Side-chain changes in a nanobody against a DUF4183 domain-containing protein

The target was a DUF4183 domain-containing protein from Flavobacteriaceae.

Target sequence: MDNVTGDPGAGNESTVEEVVQAIAPITSRAARVFYPPSIAIDASTNGTFTINLYNEYTTQFATPVAVSTGAPNAIPTYAATDLYYYVTFADSTVFNTGTMSIDGNGVLTYTIIGQPTDLNALINVVFVVK

Starting nanobody, numbered sequentially along the chain: QVQLVESGGGLVQAGDSLRLACAASGITISNYAIGWFRQAPGKEREYIARILFDGSDTYYADSVKGRYTISRDNAKNTAYLQMNSLKPEDTANYYCAAIEPGRNLDAEEGYKYWGQGTQVTVSS

The predicted pose of the binder on its target:
């Protein structure tokens, strides 16, 4: 079995800490790709706009509408510079996907070229922990 | 009180260069996108360039693309417009403006703060 941080060998791990260090990169990678909260894009007007995908994520995670018994009031978040940001899909009848860009802090720049029936546009966003 | 103050305008000859500056006070410019507009006599104001918050994304109108370069120095709370290969048709009052996140960058009415303008005159 390949080890993400190297191959310390299962027989050479003498403590719980050594086992955690050997498997931590693997488990961290498994949790590194996620869907952020849904983000509403107002497509009612043509033009070029920005939305801070990171701030939308942290705002929703900081103030959940409801939490289960005993859960902390806020969900943990990564720092803006700890993430890569992806738009994996955008409706090309609404967005000019050729001009779409995202900066290193999660600010998406997008251009609306058409209106969907409900004035809300379908866009898929994925975050990846660096 | 928020102020944007343009400077660096003047009278130059065709082919010359000028560098305009837009110094901001009362706001932290890194929280705003900065646009440059110009208005020639008898014409409507033209949106010519824009730079996003950290400088990573820029826009230029076709009329100036390749000749103008927008930049910002957030530490100095200032934006700049470098204008090269100037032509007589570039003669105009030049304005910088700041727009909040989420507003329509292409729409003049979305820009919240405006400078008073600096005149650029290009003689042949």

All structures and binding effects described here came from computation, and none was measured.

The first variant carried L105P in the nanobody's CDR3, and it underperformed the starting design, the initial baseline, by a wide margin in silico. L105 had rested against target T48 and shared a backbone-to-backbone hydrogen bond with it. With proline, no reliable binding mode was found. Proline lacks an amide hydrogen and restricts the backbone, so it probably could not pair with this target strand as leucine had.

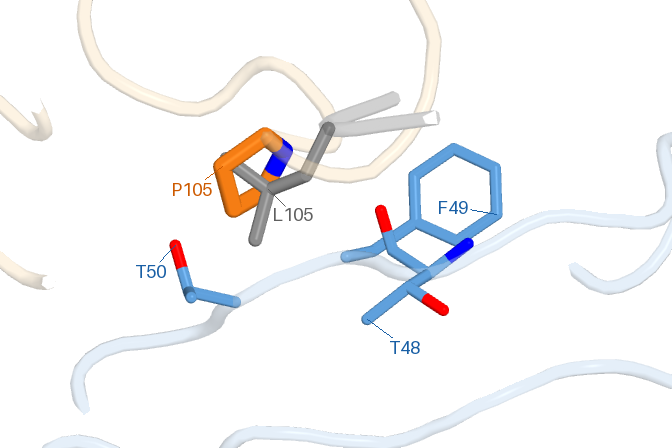
L105P, laid onto the earlier design's pose near target T48, F49 and T50, with the old side chain gray, the new one orange and target residues blue. Here and below, any dashes link polar atoms that lie close in one sampled model; the text counts only contacts that most of the models share.

G110S, farther along CDR3, outperformed the starting design in silico and became the baseline. Neither glycine nor serine made lasting contact with the target, and elsewhere nanobody L52 ceased to touch target T109. The contacts did not explain the gain, though serine, being less flexible than glycine, may have steadied the loop.

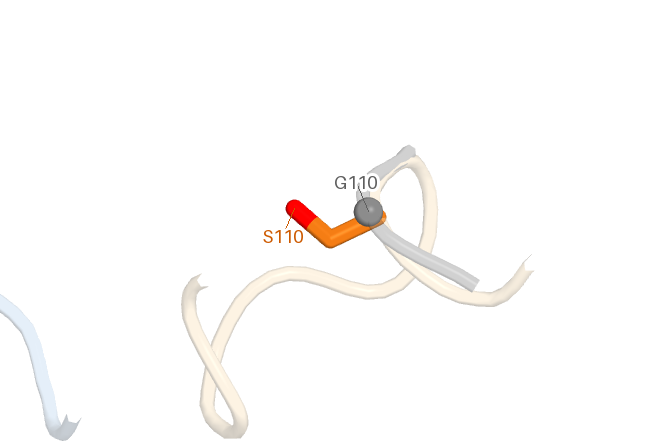
G110S, with no target residue close enough to be drawn.

With G102R, also in CDR3, the nanobody fell far short of the baseline in silico. G102 had formed a hydrogen bond to target T50 through its backbone, whereas the arginine variant could not be placed on the target with confidence. Glycine permits close approach and unusual backbone angles, and a long, charged side chain may have interfered with either.

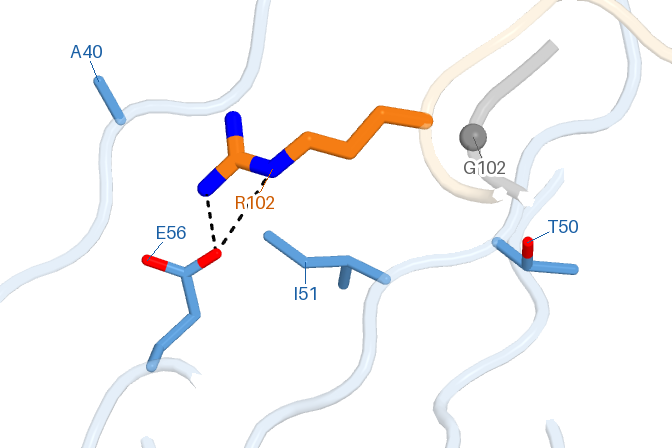
G102R, shown with target A40, T50, I51 and E56.

The combination L52N+G102W+N104Q underperformed heavily in silico. In the baseline, L52 of CDR2 lay against target T50, and G102 hydrogen-bonded to that same threonine. Nanobody N104 bonded to the backbone of target N46 and T48 while leaning on F49. The variant had no dependable pose. It made a hydrophobic contact polar, replaced the smallest residue with the largest and lengthened a hydrogen-bonding side chain, so the loss could not be assigned to any one change.

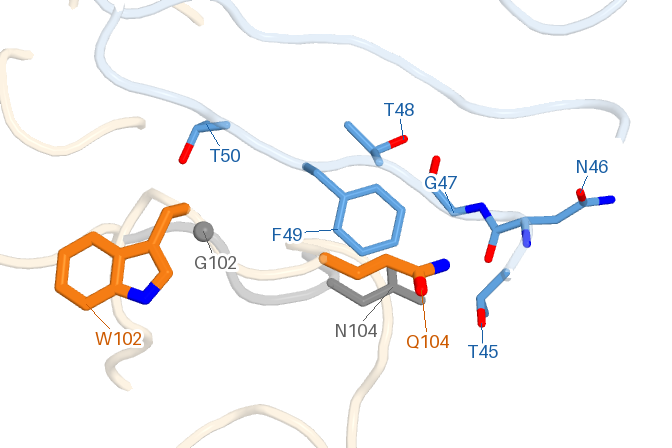
G102W and N104Q, laid onto the earlier design's pose beside target residues T45 through T50.

R50T, in the nanobody's CDR2, also underperformed the baseline by a large margin in silico. The arginine had only grazed target T48, yet its replacement left the binding mode uncertain. So slight a contact hardly accounted for the result. The long side chain may have supported the neighboring loops in a way that a short, branched threonine could not.

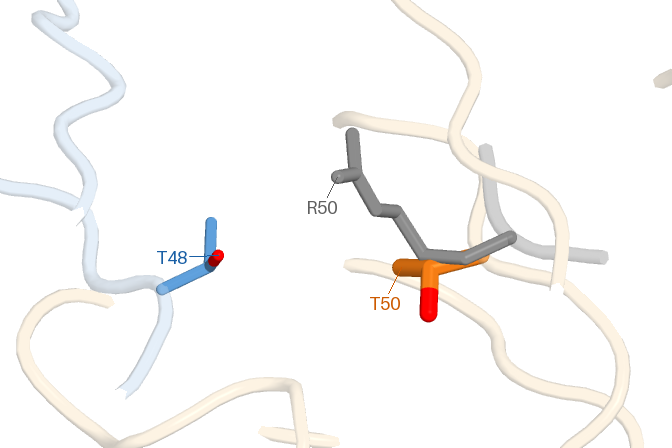
R50T in the nanobody, shown with target T48.

The CDR2 change D57S performed about level with the baseline in silico and was not kept. Aspartate had formed a hydrogen bond with target S101, while the shorter serine merely brushed S101 and T109. That bond apparently contributed little, as can happen when polar groups have water available as an alternative partner.

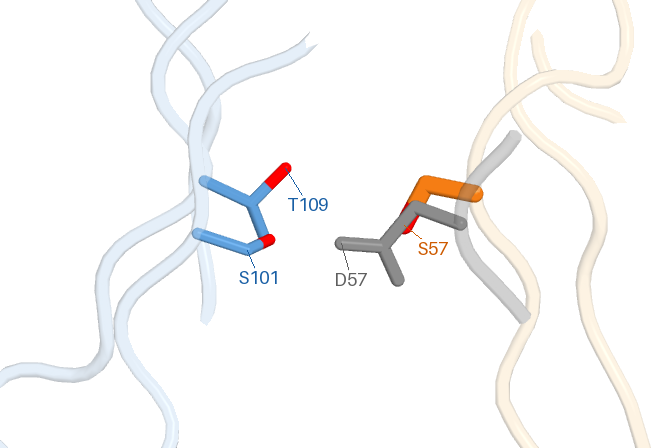
D57S, shown with target S101 and T109.

For L52Y, the outcome in silico was severe underperformance. Nanobody L52 had sat against target T50, whose methyl group offers a small nonpolar surface, and with tyrosine no trustworthy complex emerged. A rigid ring tipped with a hydroxyl was probably too large for a space that suited a compact aliphatic side chain.

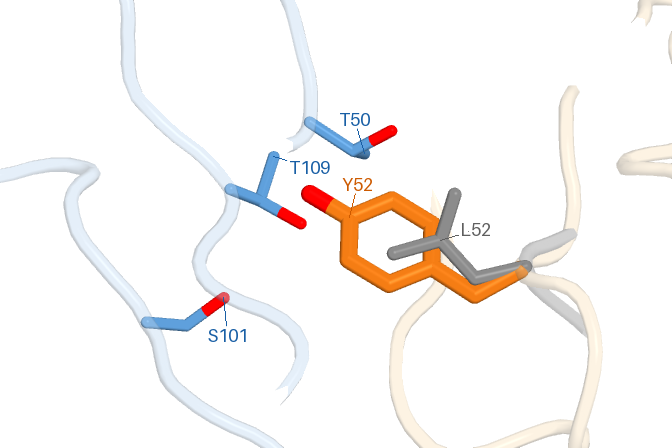
L52Y, laid onto the earlier design's pose near target T50, S101 and T109.

R50K+P101T+R103Y underperformed the baseline in silico. All three original nanobody residues had touched the target only lightly: R50 at T48, and the CDR3 residues P101 at T50 and R103 at T48 and F49. Even so, the variant lacked a well-defined pose. Altered loop shape or support was a plausible cause, but the effects of the three changes could not be separated.

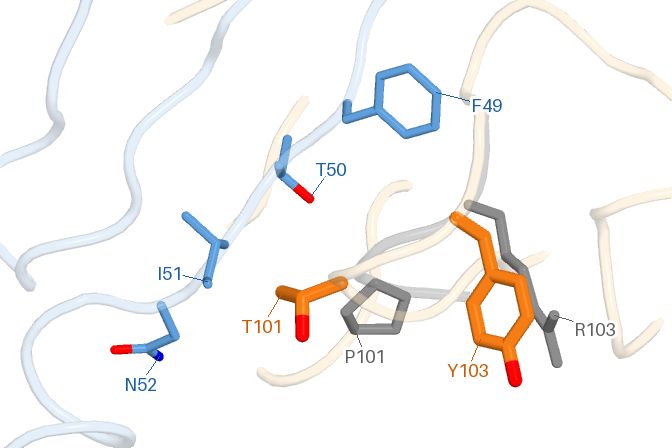
P101T and R103Y, shown with target F49, T50, I51 and N52.

G102N greatly underperformed in silico. Where glycine had hydrogen-bonded through its backbone to target T50, asparagine gave no convincing arrangement of the two proteins. Asparagine is neutral and much smaller than arginine, so the similar outcomes suggested that this position had little room for a side chain, or depended on the backbone freedom of glycine.

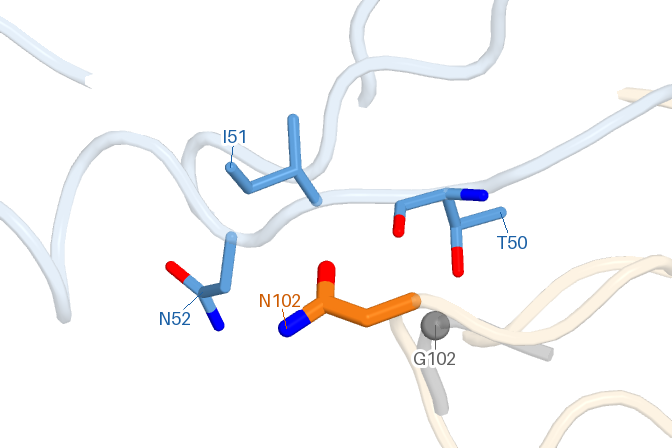
G102N, shown with target T50, I51 and N52.

S56W, in CDR2, roughly matched the baseline in silico and was set aside. Serine had been in marginal contact with target D103, and tryptophan found no persistent partner, although nanobody L52 regained its contact with target T109. The large ring presumably stayed clear of the interface, where its bulk neither helped nor hindered.

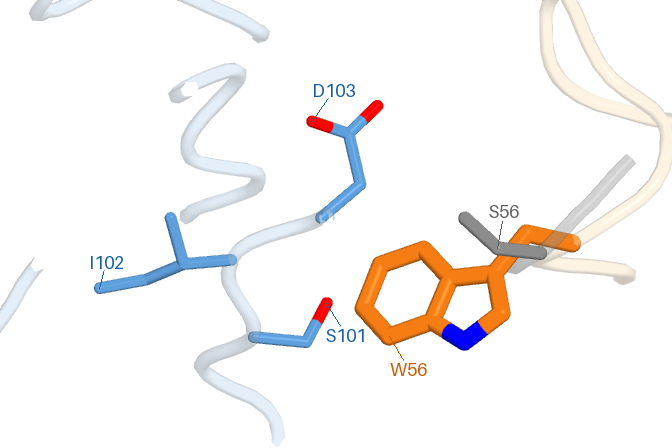
S56W, shown with target S101, I102 and D103.

Next came N104D, which underperformed drastically in silico. Nanobody N104 had hydrogen-bonded to the backbone of target N46 and T48 and nestled against F49, but the aspartate variant had no reliable pose. The two side chains are nearly identical in shape, which pointed to chemistry as the cause. The asparagine amide can donate hydrogen bonds to backbone carbonyls, whereas a carboxylate can only accept them and is costly to remove from water.

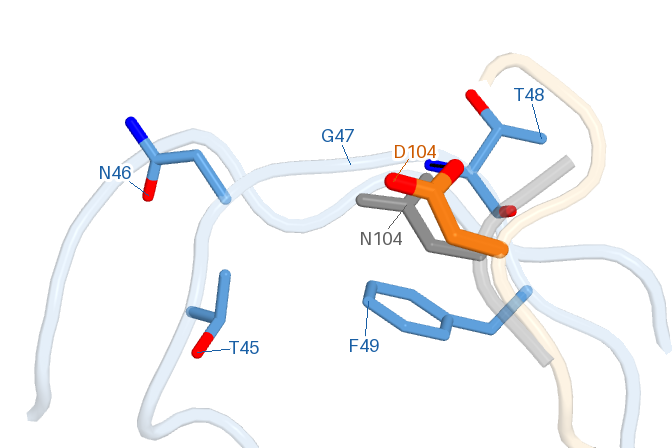
N104D, shown with target residues T45 through F49.

The variant I29F+F53Y+D54T outperformed the baseline in silico, and all three changes were carried forward. Position 29, in CDR1, had no stable target contact before or after. In CDR2, Y53 kept the packing of phenylalanine against target T50 and V107 and added a hydrogen bond to T50. Nanobody D54 had placed a negative charge near target D103, while the neutral T54 lightly touched target D103 and N105. Meanwhile, nanobody G102 lost its backbone bond to target T50. Relief of charge repulsion and the new hydrogen bond were both reasonable explanations, but no change was tested alone.

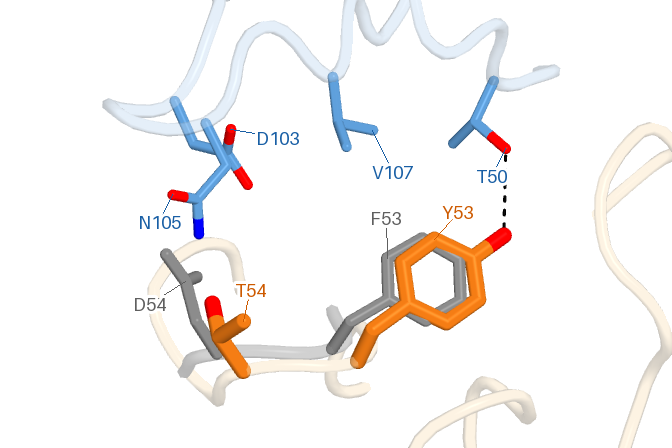
F53Y and D54T, shown with target T50, D103, N105 and V107.

Against this new baseline, R103P underperformed sharply in silico. Nanobody R103 had only skimmed target T48 and F49, yet with proline the binding mode became uncertain. The position lies directly before the stretch from N104 to D106 that engaged target T48, and the constrained backbone of proline may have bent that stretch out of alignment.

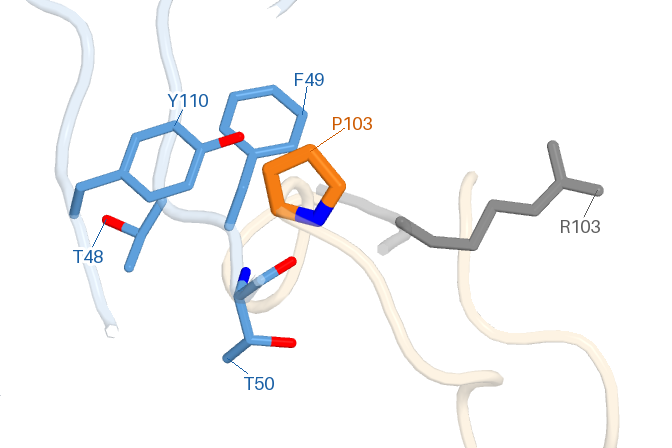
R103P, laid onto the earlier design's pose near target T48, F49, T50 and Y110.

L52I outperformed the baseline in silico and replaced it. Isoleucine lay against target T50 just as leucine had, and the differences appeared elsewhere. Nanobody T54 and S56 each gained a hydrogen bond to target D103, with S56 also packing against it. In exchange, nanobody Y53 gave up its bond and packing with target T50, and N104 lost contact with target G47. Moving the branch point closer to the backbone seemed to have shifted CDR2, bringing its hydroxyl groups within reach of the target carboxylate.

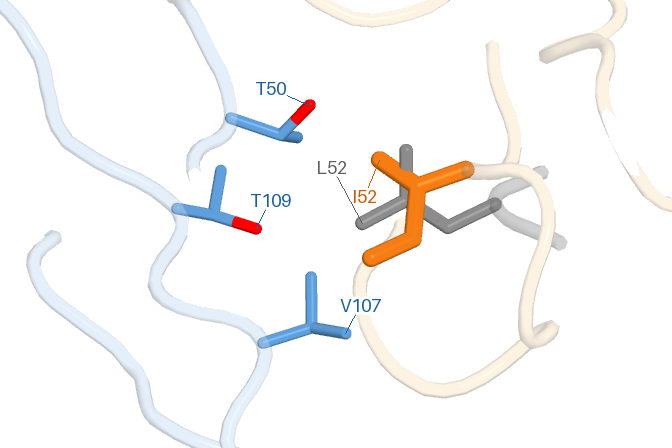
L52I, shown with target T50, V107 and T109.

R103K made no appreciable difference in silico, so arginine stayed. Lysine made the same faint contact with target T48 and F49. Taken with the proline result, this suggested that the guanidinium group was dispensable, at least when another long, positive residue left the backbone unconstrained.

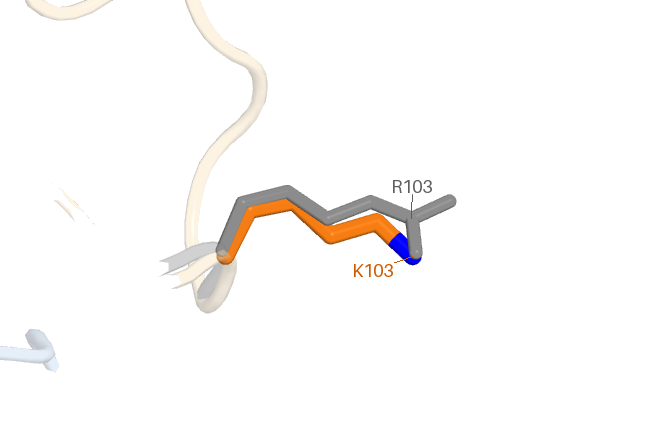
R103K, with no target residue close enough to be drawn.

P101N likewise ran about even with the baseline in silico and was not adopted. Both residues made only glancing contact with target T50. The loop evidently did not need a proline ring here, and the amide of asparagine found no useful partner on the target.

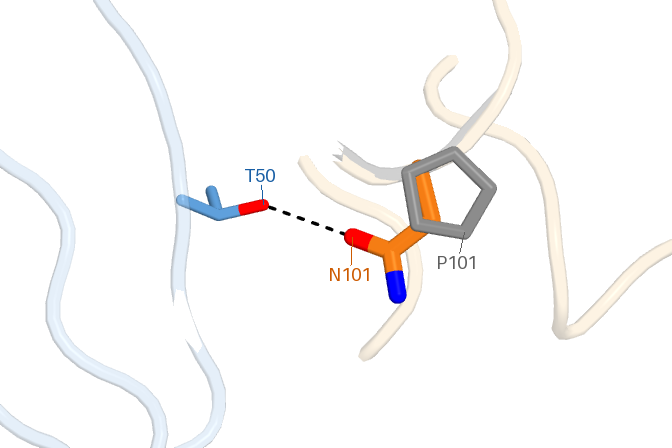
P101N, shown with target T50.

Y53W underperformed the baseline in silico. Tyrosine had rested on target V107, and tryptophan kept that contact while also reaching target T50. However, nanobody I52 lost its own contact with that threonine. The larger ring probably displaced its neighbor, trading a favorable fit for a poorer one.

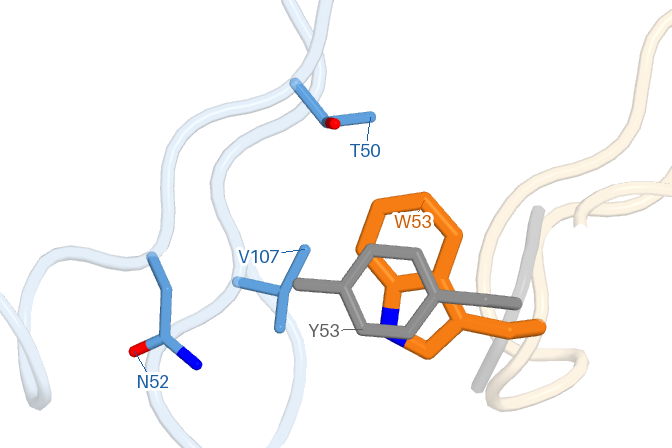
Y53W, shown with target T50, N52 and V107.

The best design overall therefore carried I29F+L52I+F53Y+D54T+G110S. It far outperformed the starting nanobody in silico, and its interface was predicted with confidence.

Final sequence: QVQLVESGGGLVQAGDSLRLACAASGITFSNYAIGWFRQAPGKEREYIARIIYTGSDTYYADSVKGRYTISRDNAKNTAYLQMNSLKPEDTANYYCAAIEPGRNLDAEESYKYWGQGTQVTVSS

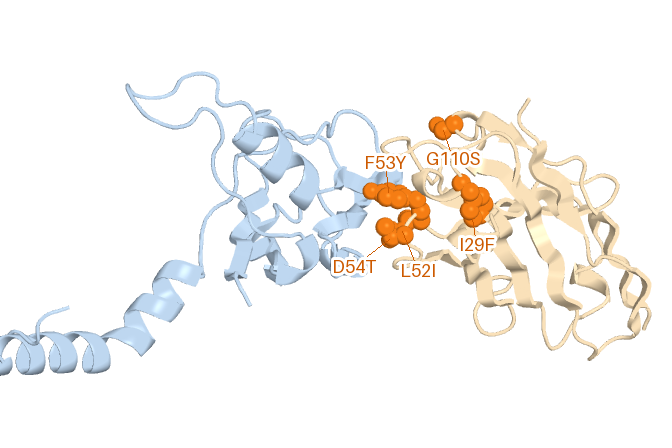
The whole final complex, with the target pale blue, the nanobody pale orange and the side chains that differ from the start as orange spheres.

The predictions favored a binder whose CDR3 paired with the target strand around T48. Nanobody N104 supplied a neutral amide that bonded to the backbone of target N46 and T48 and lay against F49. Nanobody L105 paired its backbone with target T48 and packed against it, while D106, which was never varied, lay against target G47 and T48 and bonded to both the backbone and side chain of the latter. The predictions also favored keeping nanobody G102 and R50, despite their sparse contacts in the final complex.

In CDR2, the preferred arrangement placed a compact aliphatic residue, best isoleucine, at position 52 against target T50, and a single aromatic ring at 53 against target V107. Small neutral hydroxyl side chains at 54 and 56 met target D103. Nanobody D57 contacted target S101 and T109, although serine had served about as well, and positions 101 and 103 accepted asparagine and lysine, respectively.

The predictions disfavored proline at nanobody positions 103 and 105, added side chains at 102, aspartate at 104, threonine at 50, tyrosine at 52 and tryptophan at 53. A negative charge facing target D103 was probably also best avoided, although its removal was tested only alongside other changes.